Substitutions in a minibinder against adenylyl-sulfate kinase

The target was adenylyl-sulfate kinase from Actinomycetota.

Target sequence: MPAGSARSGWSVPPGCSGYVVVSGPPASGKTTLAAALRDELGLPLIAKDTIKEALMDILDVPDLAASRRIGQASVRVLYAVAREIRPAILESAWRRSYSRSELLALSAPIVEVFCRCSRDGVERRYRARATSRAAGHFDTERDIAELWNDETAQPVAGGWPVIEVDTEKAVEVAALATAIRSAG

Starting binder sequence: MKIIETLDFEGGRVTATYTVYRVDPETGEETVVAEIVGSAPSDDERAAAAMFRDVRRRAAEVAAQ

Folding the sequences together gives this model.
Amino acid sequence: MPAGSARSGWSVPPGCSGYVVVSGPPASGKTTLAAALRDELGLPLIAKDTIKEALMDILDVPDLAASRRIGQASVRVLYAVAREIRPAILESAWRRSYSRSELLALSAPIVEVFCRCSRDGVERRYRARATSRAAGHFDTERDIAELWNDETAQPVAGGWPVIEVDTEKAVEVAALATAIRSAG
Amino acid sequence: MKIIETLDFEGGRVTATYTVYRVDPETGEETVVAEIVGSAPSDDERAAAAMFRDVRRRAAEVAAQ
């Protein structure tokens, strides 16, 4: 049997019988970490910006308001896919005030991995990546207070285990994966 | 009570710190009541898993008091 694989037992020991939620402010390194965890855990990754960018390939995105609407639609698609596929890693622009109830509605175990990153670190990384990301995100029009605030700079923390990691330092992904598997 | 697990990686070791908070039900203010710390070699999956289970158990015992 492959190590780390669930066969048909959905209550099997890995803490990945439901979802691994990767959270943190924009530009906190959560996308990179989610991809590394996908590879380490052998789980599908459902990422909001992957969906958003696919939609932007087809839809007109003339301004920030259109970009936000497509982002909102992408979150709806993420939940639709998550209800059909688990275990899975979920990565999105979580907002503490309403993402908690949305995640709880999935009715499955969650382990949250929160990417802790300072406000200055987020601002620096966000400005640097704004010149290389698809223009339909409208990154250069966004304020740091929109990116780093009480809604984004804290875990969603909906009553499930939360593992905080400092993404301004090196993360040893194998050890993090062990912590995730042991949380369940 | 609220428990936060923080992982740090340094010198080939993973260190888990479980911080146990008391949350004031009226104000929401969080006060640290305990920190439980464990460490293991990052490249030893069995030792790391055992360490995580031990620290989590100890933190849960504190939170239940």
């Amino acid at each position: 049997m492959p190590a780390g694989s669930a066969r048909s037992g959905w209550s099997v020991p890995p803490g990945c019988s439901g979802y691994v939620v990767v959270s943190g402010p924009p530009a906190s390194g959560k996308t990179t970490l989610a991809a590394a965890l996908r590879d380490e855990l052998g789980l599908p990754l459902i990422a909001k910006d992957t969906i958003k960018e696919a939609l932007m390939d087809i839809l007109d995105v003339p301004d920030l308001a259109a970009s936000r609407r497509i982002g909102q639609a992408s979150v709806r698609v993420l939940y639709a896919v998550a209800r059909e596929i688990r275990p899975a890693i979920l990565e999105s622009a979580w907002r503490r005030s309403y993402s908690r109830s949305e995640l709880l509605a999935l009715s499955a175990p969650i382990v949250e991995v929160f990417c802790r990153c300072s406000r200055d670190g987020v601002e620096r990384r966000y400005r640097a990546r704004a010149t290389s990301r698809a223009a339909g995100h409208f990154d250069t029009e966004r304020d740091i207070a929109e990116l780093w605030n009480d809604e984004t700079a804290q875990p969603v923390a909906g009553g499930w285990p939360v593992i905080e990691v400092d993404t301004e330092k090196a993360v040893e992904v194998a050890a993090l994966a062990t912590a995730i598997r042991s949380a369940g | 009570m609220k428990i936060i697990e923080t992982l740090d990686f340094e010198g080939g070791r993973v260190t888990a710190t479980y911080t146990v908070y008391r949350v004031d039900p009226e104000t929401g203010e969080e006060t640290v009541v305990a920190e439980i710390v464990g460490s293991a070699p990052s490249d030893d999956e069995r030792a790391a898993a055992a360490m995580f289970r031990d620290v989590r158990r100890r933190a849960a015992e504190v939170a239940a008091q």

Every structure and outcome here reflects how a prediction model saw the interface, and none was measured in a lab.

The first variant, E5I+L7Y+F9H+S42M, was predicted to bind much worse than its parent, the starting binder. In the parent, L7 on the first strand rested against target I163 and L176, and F9 against target V171, E172 and A175. The variant could not be placed reliably. More polar side chains may have suited this largely hydrophobic patch poorly, though methionine also removed the hydroxyl that binder S42 offered to target E172.

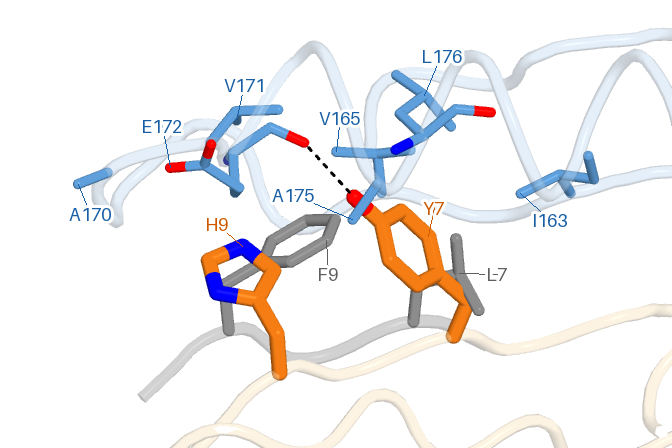
L7Y and F9H near target I163, V171, A175 and L176, with old side chains in gray, new ones in orange and target residues in blue. In every panel, a dashed line is a polar contact in that particular model; a bond that most other predictions lack is treated as absent in the text.

With E5Y+T6N+S42F+F52L, predicted binding was weaker. Binder E5 had made backbone hydrogen bonds to target V162 and E164, pairing strand with strand, whereas Y5 paired with target V173. Binder position 52 left target T178 and A179 for A36, and F42 lay against target A27, G29 and R125. The whole binder had moved, which obscured the effect of any single substitution.

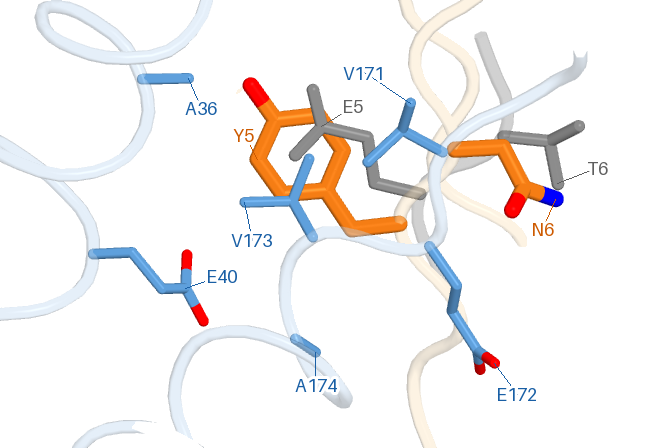
E5Y and T6N near target V171, E172 and V173, with the parent laid onto the new pose.

L7Y+F52L was strongly disfavored by the calculation, and no dependable binding mode emerged. Tyrosine put a bulky, hydroxyl-bearing ring where leucine had fitted against target I163 and L176, while F52L shrank the helix side chain covering target T178 and A179. Crowding at one site, looser packing at the other, or both could have been responsible.

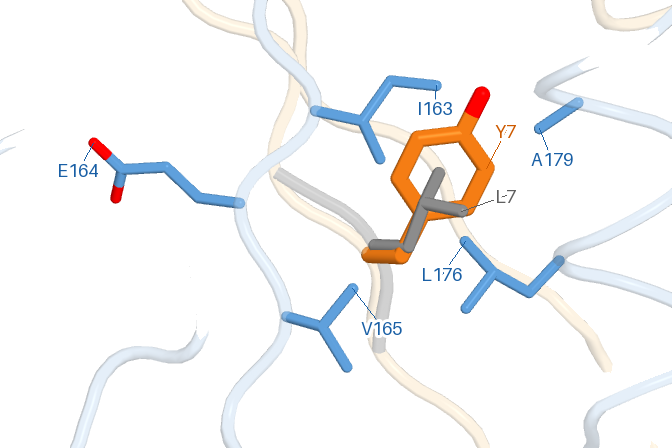
L7Y beside target I163, V165 and L176.

For L7F+E45D, the modelled interaction got much weaker, leaving the binder's position uncertain. Phenylalanine kept position 7 hydrophobic, so any trouble there probably came from size or shape. Aspartate kept the charge of binder E45 but was one carbon shorter, perhaps too short to maintain the parent's salt bridge with target R181.

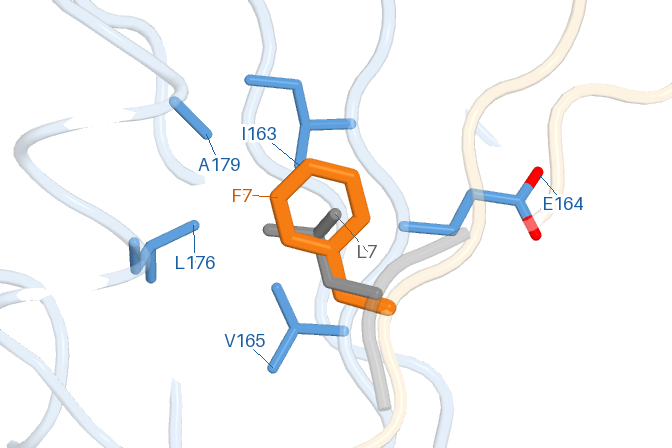
L7F beside target I163, V165 and L176.

T6I+E45M+A48K+R56D made the modelled interface deteriorate sharply, with no clear docking arrangement. The parent's R56 had hydrogen-bonded to the backbone of target A179 and S182, at the end of a helix. Exposed carbonyls at such a site generally welcome hydrogen-bond donors, which aspartate lacks. E45M also removed the charge facing target R181, and A48K put a long side chain where alanine had only grazed target T178.

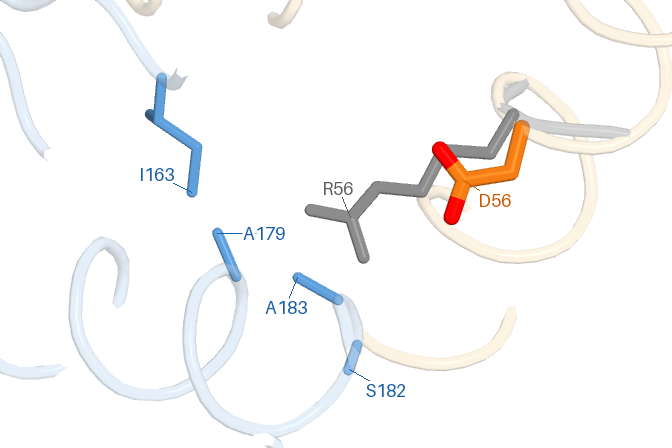
R56D near target A179, S182 and A183, with the variant laid onto the parent's pose.

L7M+V14A was predicted to bind much worse. Binder V14, on the second strand, had touched target A175, but the binder shifted and A14 met target T32. M7 lay against target T32, L33 and V173, and its backbone bonded to target V171 in place of E164. Both new residues were nonpolar, suggesting that the original site depended on shape as well as hydrophobicity.

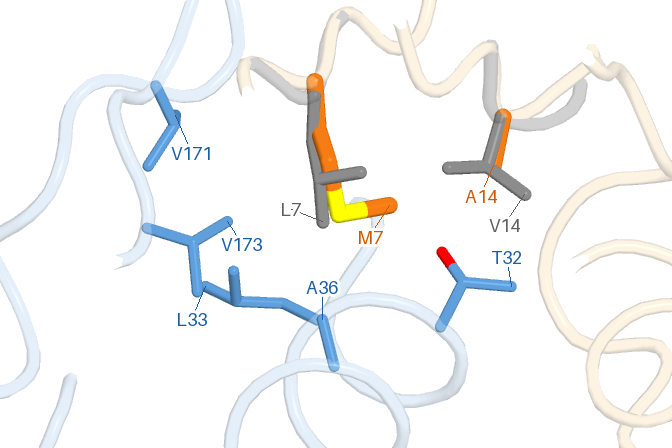
L7M and V14A near target T32, L33 and V173, with the parent laid onto the new pose.

After E5K+F9L+E45Q+R56A, predicted binding was far weaker and the placement too doubtful to show new contacts. Leucine offered less surface than binder F9 had spread over target V171, E172 and A175. The variant also gave up the charge paired with target R181 and the side chain that had bonded to the target helix, so several losses may have added up.

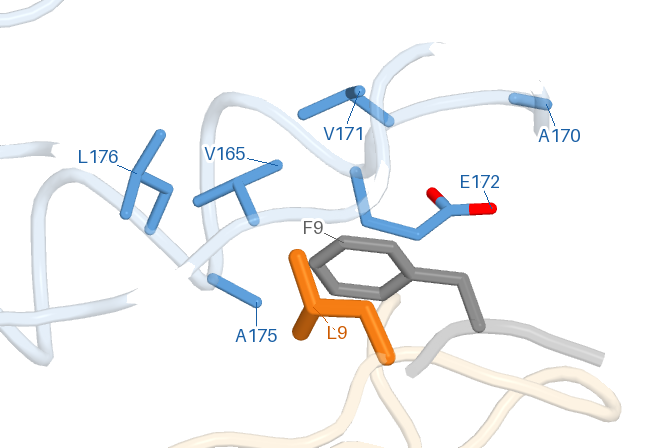
F9L among target V171, E172, A175 and L176.

E5M+F9H+V14D+E45V was heavily disfavored by the calculation, which found no convincing complex. Binder F9 and V14 had both covered target A175, and they became polar and charged, respectively. Burying such groups without partners is costly, which was one plausible explanation. Removing the acid opposite target R181 was another.

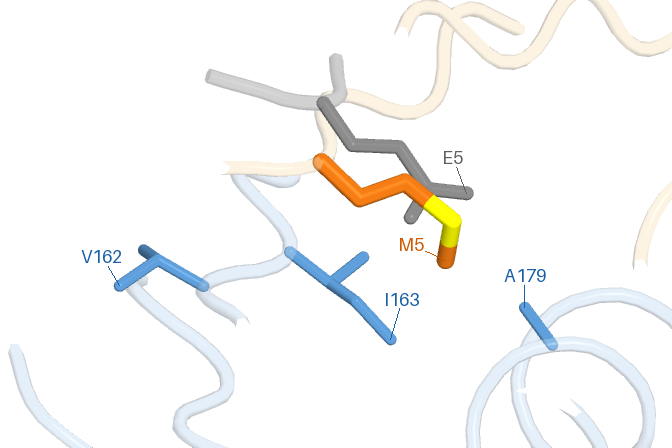
E5M near target V162, I163 and A179.

E5Q+F52M left predicted binding about the same. Binder Q5 kept the backbone bonds to target V162 and E164 and the contact with I163, while M52 covered target T178 and A179 as phenylalanine had. Binder R56 lost its contact with target A183. A long, flexible nonpolar side chain could apparently stand in for the ring, but the pair was not carried forward.

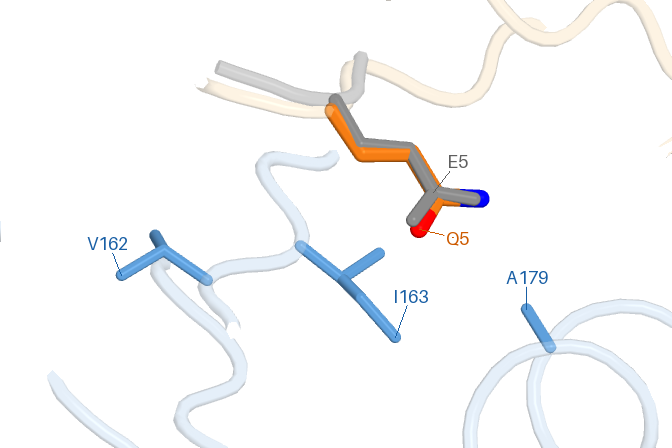
E5Q near target V162, I163 and A179.

With F9S+E45D, the modelled interaction became much weaker, and the binder had no well-defined position. Serine could replace little of the ring's packing against target V171, E172 and A175. That seemed a likely cause, although the shortened acid facing target R181 could not be ruled out.

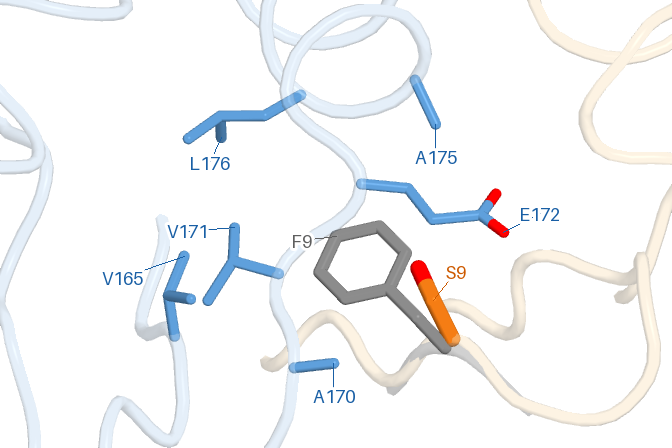
F9S among target V171, E172, A175 and L176.

E5A+L7D+E45A+R56Q was predicted to bind far worse and gave no trustworthy arrangement. L7D introduced a charge where leucine had nestled against target I163 and L176, probably a poor match for those nonpolar side chains. E45A also took away the salt-bridge partner of target R181. The effects at binder positions 5 and 56 could not be separated from these.

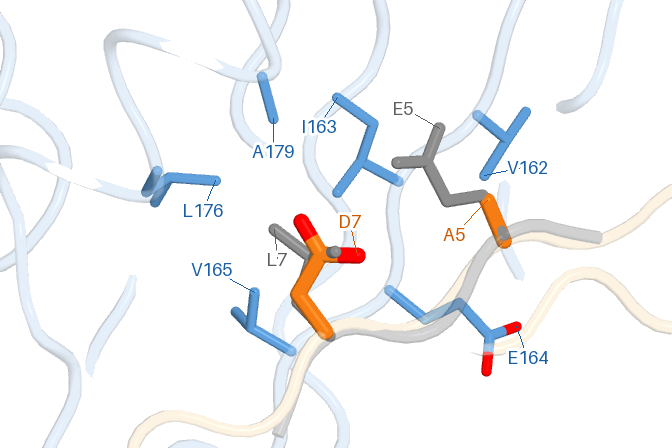
L7D and E5A near target V162, I163, E164 and L176, with the variant laid onto the parent's pose.

With S42V+R56Q, predicted binding was much stronger, and this variant became the parent. Binder V42 leaned against target E172 where serine had hydrogen-bonded to it. Q56 kept the bond to the backbone of target S182 and the contact with A183, but not the bond to A179. Elsewhere, binder L7 gained contact with target V165, and binder K2 came near the similarly charged target R96. Snugger seating of the first strand may have outweighed that repulsion, but neither substitution could be credited alone.

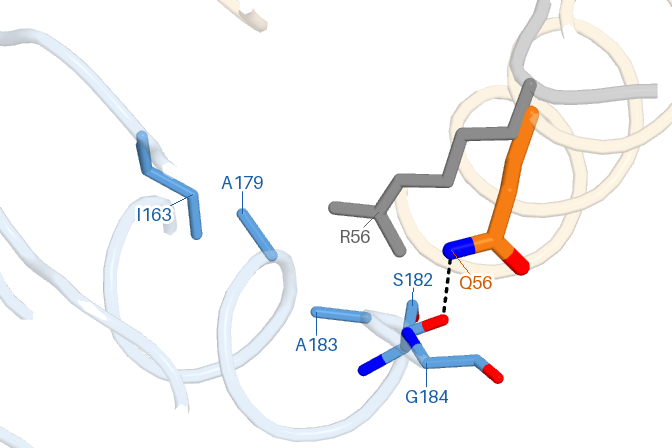
R56Q near target A179, S182 and A183.

On this parent, E5D+L7V+V42I+Q56K made the modelled interface deteriorate severely, with no reliable placement. Valine may have been too short to reach target I163, V165 and L176 as leucine had, and aspartate, a poor strand former, may have disturbed the backbone pairing. The binder side chains touching target E172 and S182 changed too, so the cause remained open.

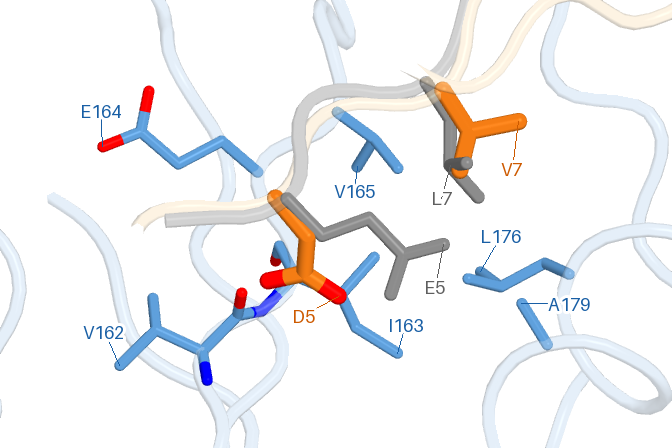
L7V and E5D near target I163, V165 and L176, with the variant laid onto the parent's pose.

E5Q+Y18N+V33I+V42S was predicted to bind better and became the parent, retaining Q56. Binder Q5 kept the backbone pairing but no longer rested on target I163, and the restored S42 again hydrogen-bonded to target E172. Binder T6 gained a hydrogen bond to target E164, while binder I4 lost contact with that residue and Q56 lost its bond to target S182. Binder positions 18 and 33 had no consistent contact with the target before or after. This mixed exchange did not clearly explain the gain, but it showed that valine at 42 was dispensable here.

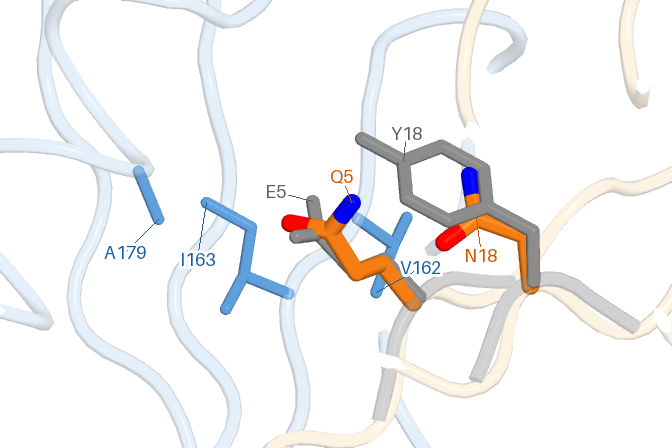
E5Q and Y18N, with target V162, I163 and A179.

Q5K+T6F+S42N+Q56L was strongly disfavored by the calculation, and the binder moved. K5 paired with the backbone of target V173 and formed a salt bridge with target E40, F6 lay against target E172, and N42 bonded to target A27 and T32. L56 made no lasting contact, whereas Q56 had touched target A183. Losing the T6 hydrogen bond to target E164 may have helped release the original strand pairing.

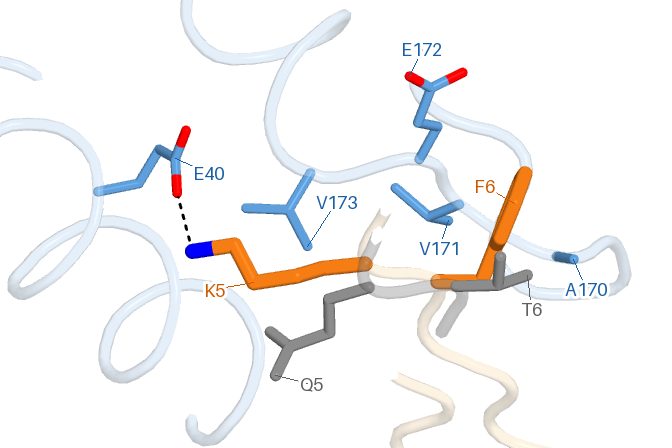
Q5K and T6F near target E40, E172 and V173, with the parent laid onto the new pose.

G12S+E30D left the modelled interaction essentially unchanged and was not kept. Binder position 12 only brushed target E172 as either glycine or serine, and shortening E30 ended a marginal contact with target R96. Binder Q56 regained its bond to the backbone of target S182, while binder D8 lost a salt bridge with target K169. Those changes may have offset each other.

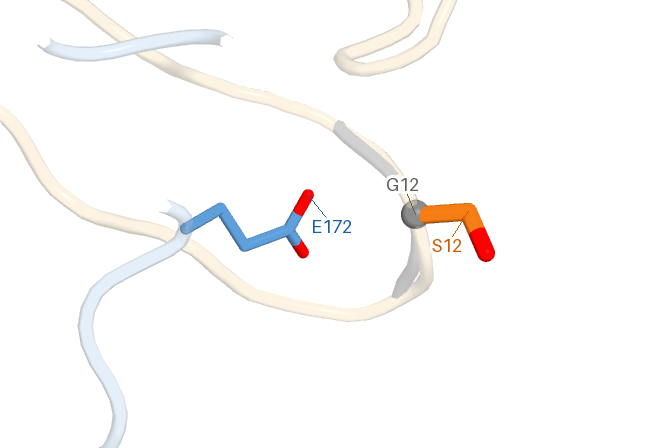
G12S beside target E172.

For T6Y+G12Y+A48Y+Q56E, predicted binding was much weaker, and no credible docking remained. Tyrosine replaced the threonine bonded to target E164, as well as small residues that had skimmed target E172 and T178, where there may have been little room for rings. Q56E also put a negative charge near the C-terminal end of the target helix, generally an unfavorable place for one.

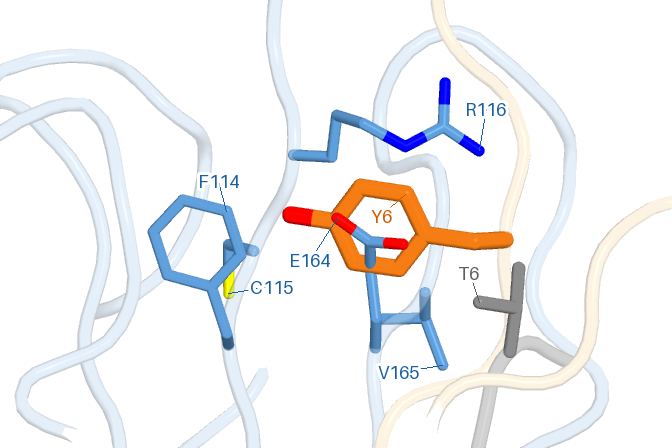
T6Y near target R116, E164 and V165.

The best design overall came from the E5Q+Y18N+V33I+V42S variant: MKIIQTLDFEGGRVTATNTVYRVDPETGEETVIAEIVGSAPSDDERAAAAMFRDVQRRAAEVAAQ

It differed from the start by E5Q+Y18N+V33I+R56Q, since position 42 had returned to serine. It was predicted to bind much better than the starting binder, and its interface was modelled with confidence.

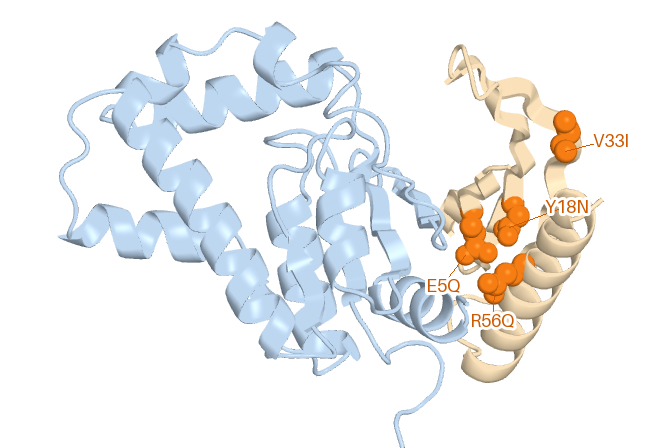
The whole final complex, with the target in pale blue, the binder in pale orange and side chains that differ from the start as orange spheres.

The predictions favored a binder that paired its first strand with target V162 and E164 through the backbone of positions 5 and 7, with hydrophobic side chains fitted alongside. Leucine at 7 met target I163, V165 and L176, phenylalanine at 9 covered target V171, E172 and A175, and valine at 14 added contact with target A175. Every variant that changed one of these three side chains was strongly disfavored, although each carried other substitutions too. Binder position 5 accepted glutamate or glutamine. Position 52 accepted phenylalanine or methionine against target T178 and A179, while leucine there appeared only in disfavored variants.

Around that core, the favored design placed T6 against target E164, D8 against target K169, S42 against target E172, and a neutral Q56 beside target A183. Valine also served at binder position 42. Replacing binder E45 always accompanied much weaker predicted binding, but its salt bridge with target R181 was absent from the final interface, so its importance stayed uncertain.

As far as combined substitutions could show, the predictions argued against resizing or charging binder L7, making F9 or V14 smaller or more polar, putting bulky residues at 6, 42 or 48, and placing an acid at 56. They favored keeping the strand pairing and its hydrophobic core intact while making modest changes around the edge.